Side-chain changes in a minibinder against a DUF86 domain-containing protein

The starting design is an 83-residue minibinder modelled against a largely helical DUF86 domain-containing protein from Lentisphaerota. All structures and changes in binding described here come from computation, not experiment.

Target: MNRDLDRIDHMLLSIEKILTITAVPYDEFMKSFEKQDAASLNFAILGEAAGRLSDEFRAGHPEIPWSSMIGMRNVLIHDYIKTDYRFIWEAAKKNLPSLKTELLKIRKSLS

Starting design: KFYLFFLLFDDDDDDDEKKKKVLKKALKIAKKLNPDIKKEDEGIAGSATLGEQAKAIRKLIRKLPDEGAREFYETADEIAEAQ

This is the structural model for those sequences.
């Protein structure tokens, strides 16, 4: 059984949800409390899944910013006054496609 | 390489020098884009933990209009990715 594969799949699912949530015009995202909260929750889930991977697994894939993703979850859950949803949008558009590509490479190597 | 979003929302209190260098450069960008920055905000960078620096940058960027925030993100993310 490959628990790390399951956690990579959870990360990919969360990324797909964020990409779907942000597949609307910027102004629509910025007006929608529901989309903002859903995207933020899925970023937090992404960080949670990253934290549940084994230390050995994370050490083997230094191309992924594991510690920052794990730390991000804490900020999103514990300090909602820091949430500037413009950053959620920019991350979804500029960072998630690259992260998805890297995670898919890792997933392929596991299967 | 680093993704700017994950660096800016990092609450890590360790002294990762590579992450701190990226955040210090990002802070310089934020200050250039915010011409109304006051001198009392300048005490953040030197002795701050990684999380404190990230929080300070987010606070400064919140003051920017959307065009400025987008320019900040683009410029600073390129620096983070180059590491």
């Amino acid at each position: 059984m490959n628990r790390d594969l399951d956690r990579i799949d959870h990360m990919l699912l969360s990324i797909e949800k964020i990409l779907t949530i942000t597949a609307v015009p910027y102004d629509e995202f910025m007006k929608s409390f529901e989309k903002q909260d859903a995207a933020s929750l899925n970023f937090a889930i992404l960080g949670e899944a990253a934290g549940r991977l084994s230390d050995e697994f994370r050490a083997g894939h230094p191309e992924i910013p594991w510690s920052s993703m794990i730390g991000m979850r804490n900020v999103l859950i514990h300090d909602y006054i820091k949430t500037d949803y413009r950053f959620i949008w920019e991350a979804a558009k500029k960072n998630l496609p690259s992260l998805k590509t890297e995670l898919l490479k890792i997933r392929k190597s596991l299967s | 390489k680093f993704y700017l979003f994950f660096l800016l929302f990092d609450d890590d209190d360790d002294d990762d020098e590579k992450k701190k260098k990226v955040l210090k450069k990002a802070l310089k960008i934020a200050k250039k884009l915010n011409p109304d920055i006051k001198k009392e905000d300048e005490g953040i960078a030197g002795s701050a933990t990684l999380g404190e620096q990230a929080k300070a940058i987010r606070k400064l960027i919140r003051k920017l209009p959307d065009e400025g925030a987008r320019e900040f993100y683009e410029t600073a993310d390129e620096i983070a990715e180059a590491q």

Binder helix 1 sets F5, F6 and F9 into a hydrophobic patch that includes target F43, L46, M69, M72 and F87. Just before that helix, binder Y3 lies against target P65, N95 and L99. Helices 4 and 5 cover target R86 and F87, with helix 5 extending to E90, K94 and N95. Each design is compared with the running best, initially this sequence.

The first design, D77→R in helix 5, is strongly disfavored by the calculation. The aspartate hydrogen-bonds to target N95, whereas the arginine variant cannot be placed reliably on the target. A long, positive side chain may be unwelcome so near target K94.

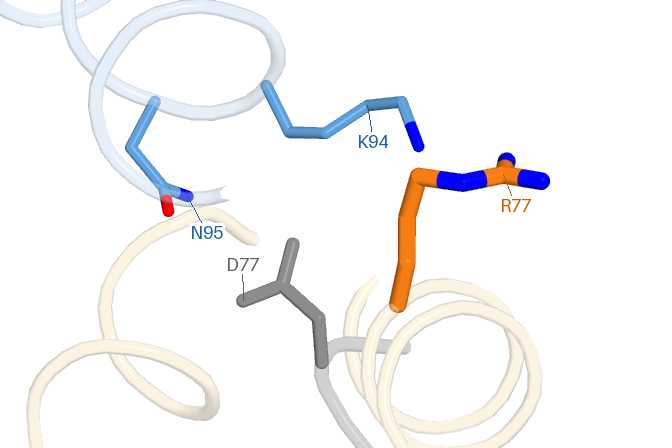
D77→R beside target K94 and N95, with the old side chain gray, the new one orange and target residues blue. Each close-up shows one of several predicted models, with close polar atoms joined by dashes; the text follows the consensus of the predictions, so the two can differ.

With F72→D, also in helix 5, predicted binding is much weaker. The phenylalanine rests against target F87, and the variant has no dependable binding geometry. A small carboxylate is probably a poor substitute in nonpolar surroundings.

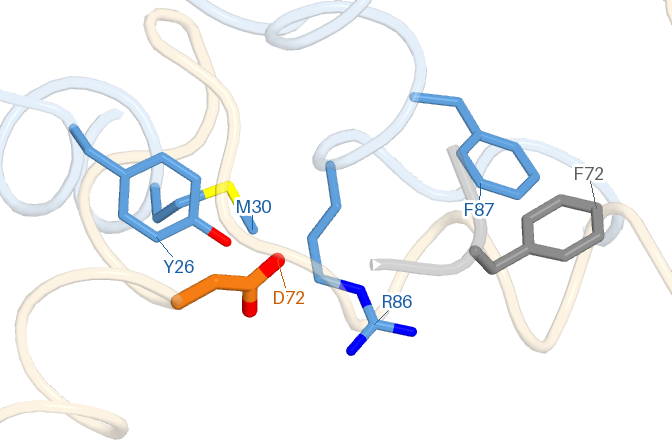
F72→D, overlaid on the earlier pose, with target Y26, M30, R86 and F87.

D10→W, in the loop after helix 1, is predicted to be deleterious. The aspartate touches and hydrogen-bonds to target S68, while tryptophan only leans on S67. Binder D66 gains contact with target R86, but this apparently does not make up for the lost polar pairing.

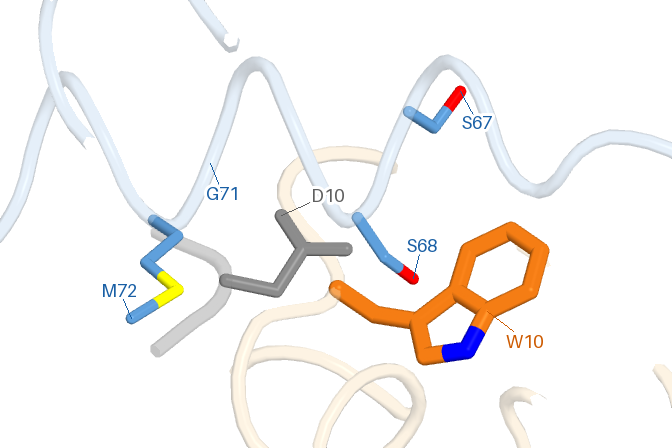
D10→W with target S67, S68, G71 and M72.

The calculation favors I61→V in helix 4, and this design becomes the running best. Both residues contact target F87 and hydrogen-bond to R86 through the backbone, so the local contacts do not explain the gain. Elsewhere, binder F5 leaves target F87 and is now modelled against E90, A91, K94 and N95. Removing a methyl group may let the binder settle differently.

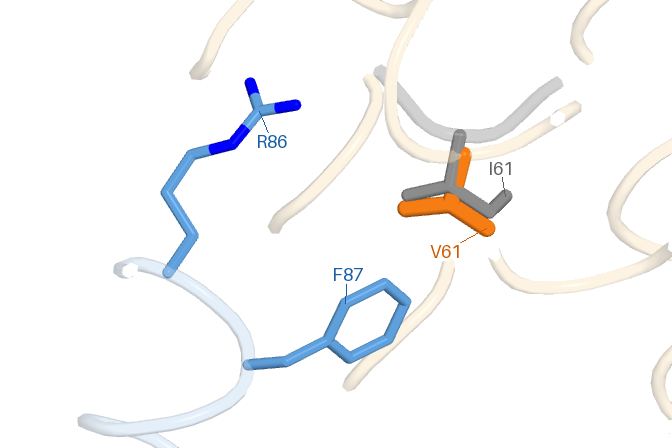
I61→V with target R86 and F87.

Y3→H makes the binder far less likely to bind, by the model. Tyrosine lies across target P65, N95, S98 and L99, but histidine keeps no consistent contact. Binder F5 also shifts toward target M72, giving up E90, K94 and its backbone hydrogen bond to N95. The larger ring may hold this whole N-terminal segment in position.

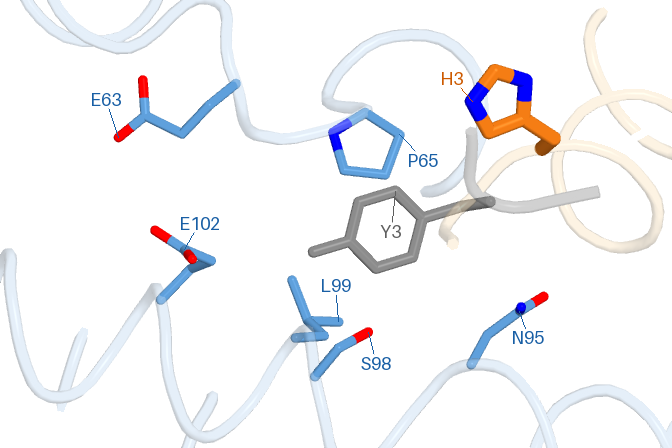
Y3→H with target P65, N95, S98 and L99 among the surrounding residues.

F72→Y is markedly inferior by the score. In the running best the phenylalanine only grazes target F87, yet adding a hydroxyl leaves the complex without a reliable arrangement. Since aspartate also fares badly, the position seems to need a nonpolar side chain, perhaps to support the binder's own fold.

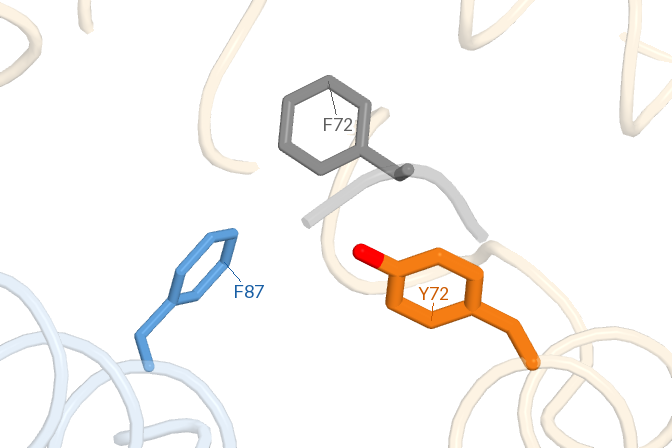
F72→Y, overlaid on the earlier pose, with target F87.

F5→V in helix 1 is predicted to be neutral and is not retained. Valine loses target K94 but keeps E90, A91, N95 and the backbone hydrogen bond to N95. Small gains and losses elsewhere appear to balance, and the aromatic ring seems dispensable here.

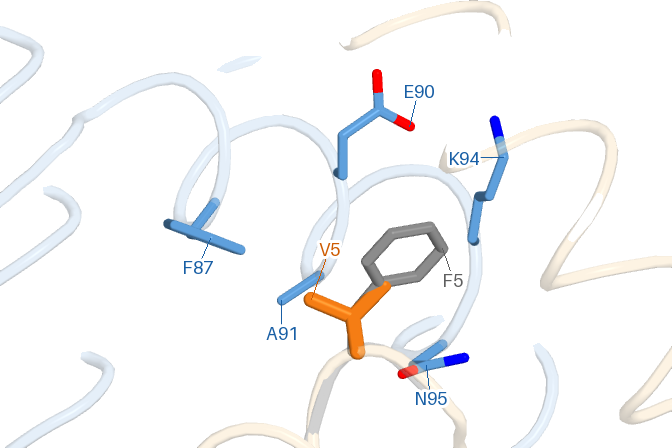
F5→V with target F87, E90, A91, K94 and N95.

For L4→F + Y73→F, predicted binding is much stronger, and both changes join V61 in the running best. Position 4 in helix 1 only brushes target N95 with either residue, and position 73 in helix 5 stays against R86, F87 and E90. Dropping the tyrosine hydroxyl could lower the cost of burying that ring, but the contacts show no clear cause, and neither change is tested alone.

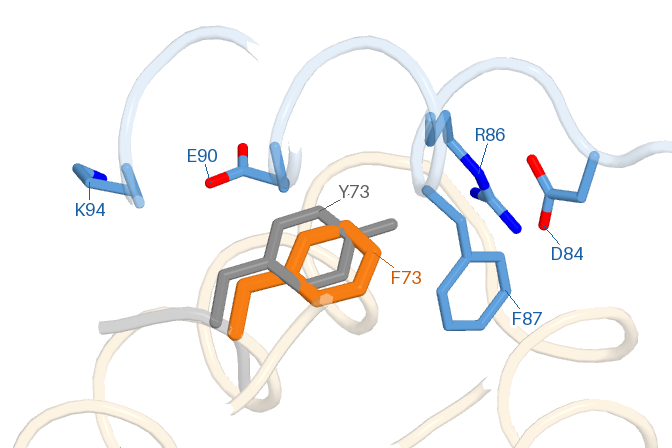
Y73→F with target D84, R86, F87, E90 and K94.

Y3→H, applied to this new background, is disfavored by the calculation. Histidine holds on to target P65 and N95 but loses S98 and L99, including the hydrogen bonds tyrosine makes to their backbone. Binder K1 also comes away from S98. As before, histidine seems too short to span the site.

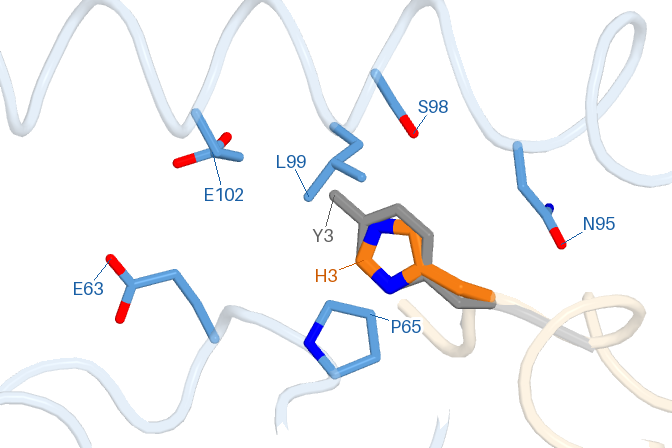
Y3→H with target E63, P65, N95, S98, L99 and E102.

F5→V + P65→D leaves predicted binding essentially unchanged, and the running best stands. Valine retains target E90, A91 and the backbone hydrogen bond to N95. In the loop before helix 5, the new aspartate forms a backbone hydrogen bond to target R86, which the proline scarcely reaches. This may be offset by binder F6 losing target L46 and P65, and binder F73 losing R86.

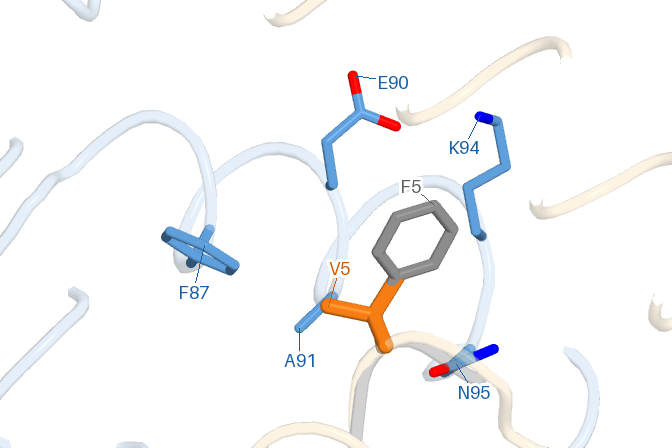
F5→V with target F87, E90, A91, K94 and N95.

The pair F5→N + L64→I is predicted to be highly deleterious. Originally F5 covers the target surface from E90 to N95 and loop residue L64 hydrogen-bonds to R86 through its backbone, but the variant yields no trustworthy complex. Asparagine may be too polar for a site that accepts phenylalanine and valine, or the β-branched isoleucine may strain the loop. The two effects cannot be separated.

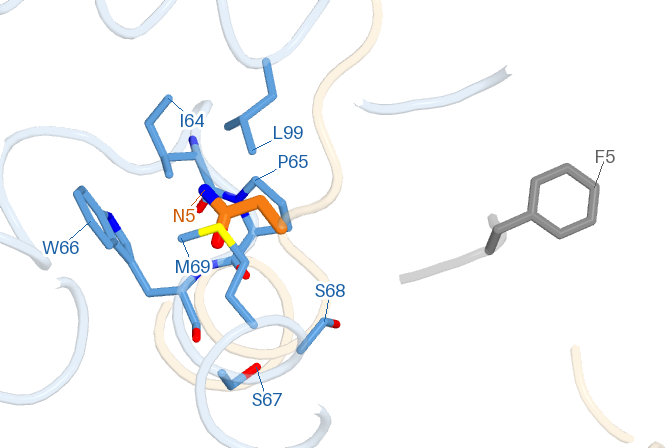
F5→N, overlaid on the earlier pose, with target residues including P65, S68, M69 and L99.

R58→I in helix 4 gives much weaker predicted binding. Arginine lies against target V75 and F87, whereas isoleucine keeps F87 and trades V75 for I81. Binder F5 loses its packing against target N95, and F6 loses L46 and M72. The long arginine side chain may brace the binder so that helix 1 seats fully.

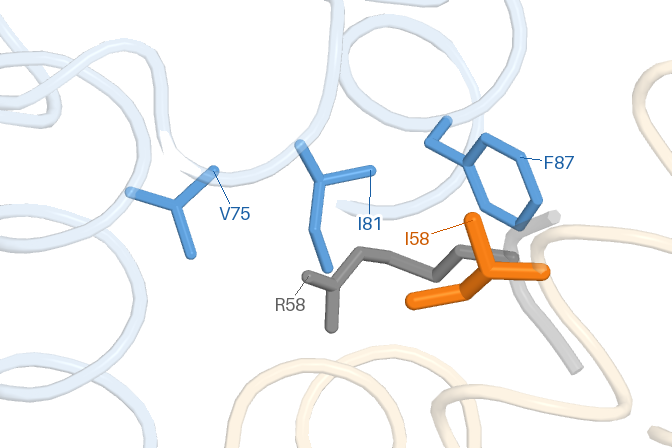
R58→I with target V75, I81 and F87.

The calculation is indifferent to L64→M, which is not carried forward. The backbone hydrogen bond to target R86 persists, although binder A69 loses contact with that residue. A main-chain interaction plausibly tolerates another flexible, nonpolar side chain.

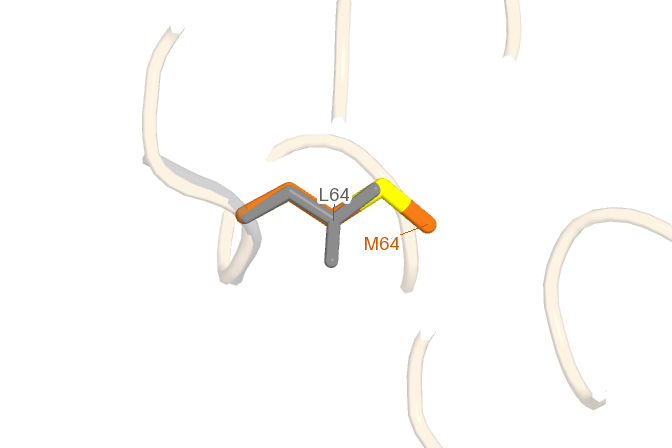
L64→M, with no target residue near enough to be drawn.

R58→S + P65→K is strongly disfavored by the calculation. Serine touches target F87 but not V75, and lysine, like proline, makes only glancing contact with R86. Binder F6 loses target L46, and D11 loses its hydrogen bond to N74. The result resembles R58→I and fits a need for length at position 58, though a lysine near target R86 could also contribute.

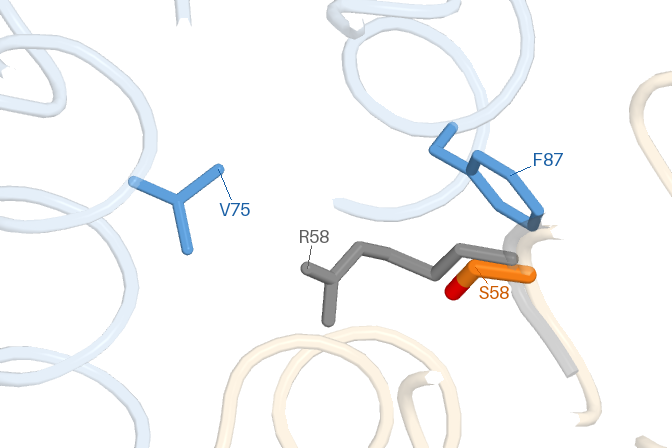
R58→S with target V75 and F87.

D11→R scores about level with the running best and is set aside. This loop residue exchanges a hydrogen bond to target N74 for packing against I70. Tolerance of a charge reversal suggests a peripheral position with no strict requirement.

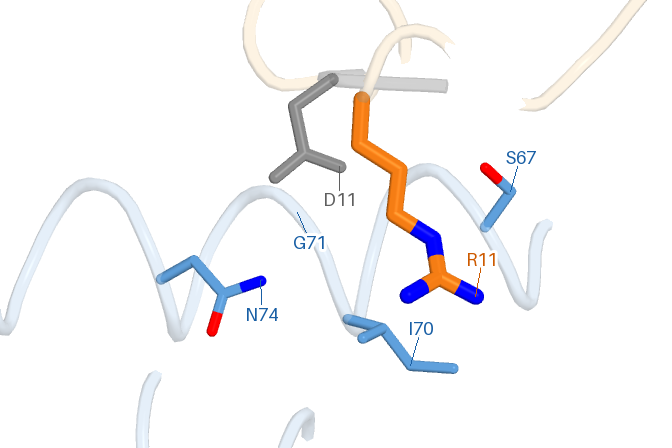
D11→R with target S67, I70, G71 and N74.

F5→V + E74→D is predicted to be neutral and is not adopted. Valine again keeps target E90, A91 and N95. In helix 5, aspartate forms a salt bridge with target K94 where glutamate has no lasting contact, and binder P65 and F73 gain backbone hydrogen bonds to R86 and K94, respectively. However, binder F6 loses target L46 and P65, and K1 loses S98, so the polar gains may merely balance lost packing.

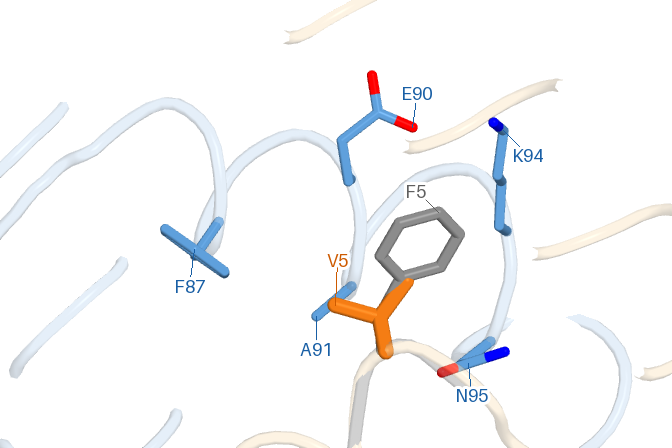
F5→V with target F87, E90, A91, K94 and N95.

The best design overall carries L4→F + I61→V + Y73→F. It is far superior to the starting design by the score, and its interface is predicted with confidence.

Final design: KFYFFFLLFDDDDDDDEKKKKVLKKALKIAKKLNPDIKKEDEGIAGSATLGEQAKAIRKLVRKLPDEGAREFFETADEIAEAQ

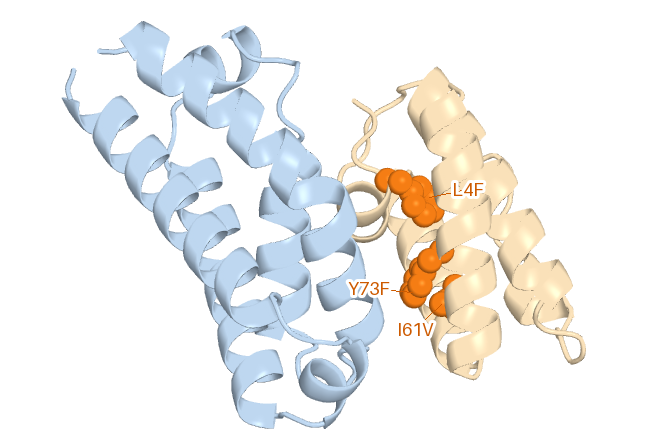
The final complex, with the target pale blue, the binder pale orange and side chains that differ from the start as orange spheres.

Against this target, the predictions favor hydrophobic side chains in helix 1, with binder F6 against target F43, L46, M69, M72 and L99, and F9 against M72, V75 and F87, although neither position is varied directly. Position 3 is best served by tyrosine, which reaches the backbone of target S98 and L99. Position 5 accepts phenylalanine or valine, and position 10 prefers aspartate beside target S68. Around target F87, the calculation favors the long arginine at 58, valine at 61 and phenylalanine at 72, along with phenylalanine at 73 when accompanied by F4. Target R86 is held by backbone hydrogen bonds from binder residues 61 and 64 and a salt bridge from D66.

The changes to avoid, by the model, are histidine at 3, tryptophan at 10, shorter side chains at 58, polar groups at 72, arginine at 77, and asparagine at 5 combined with isoleucine at 64. Additional polar contacts with target R86 or K94 bring no predicted gain in the designs where binder F6 also loses part of its hydrophobic packing.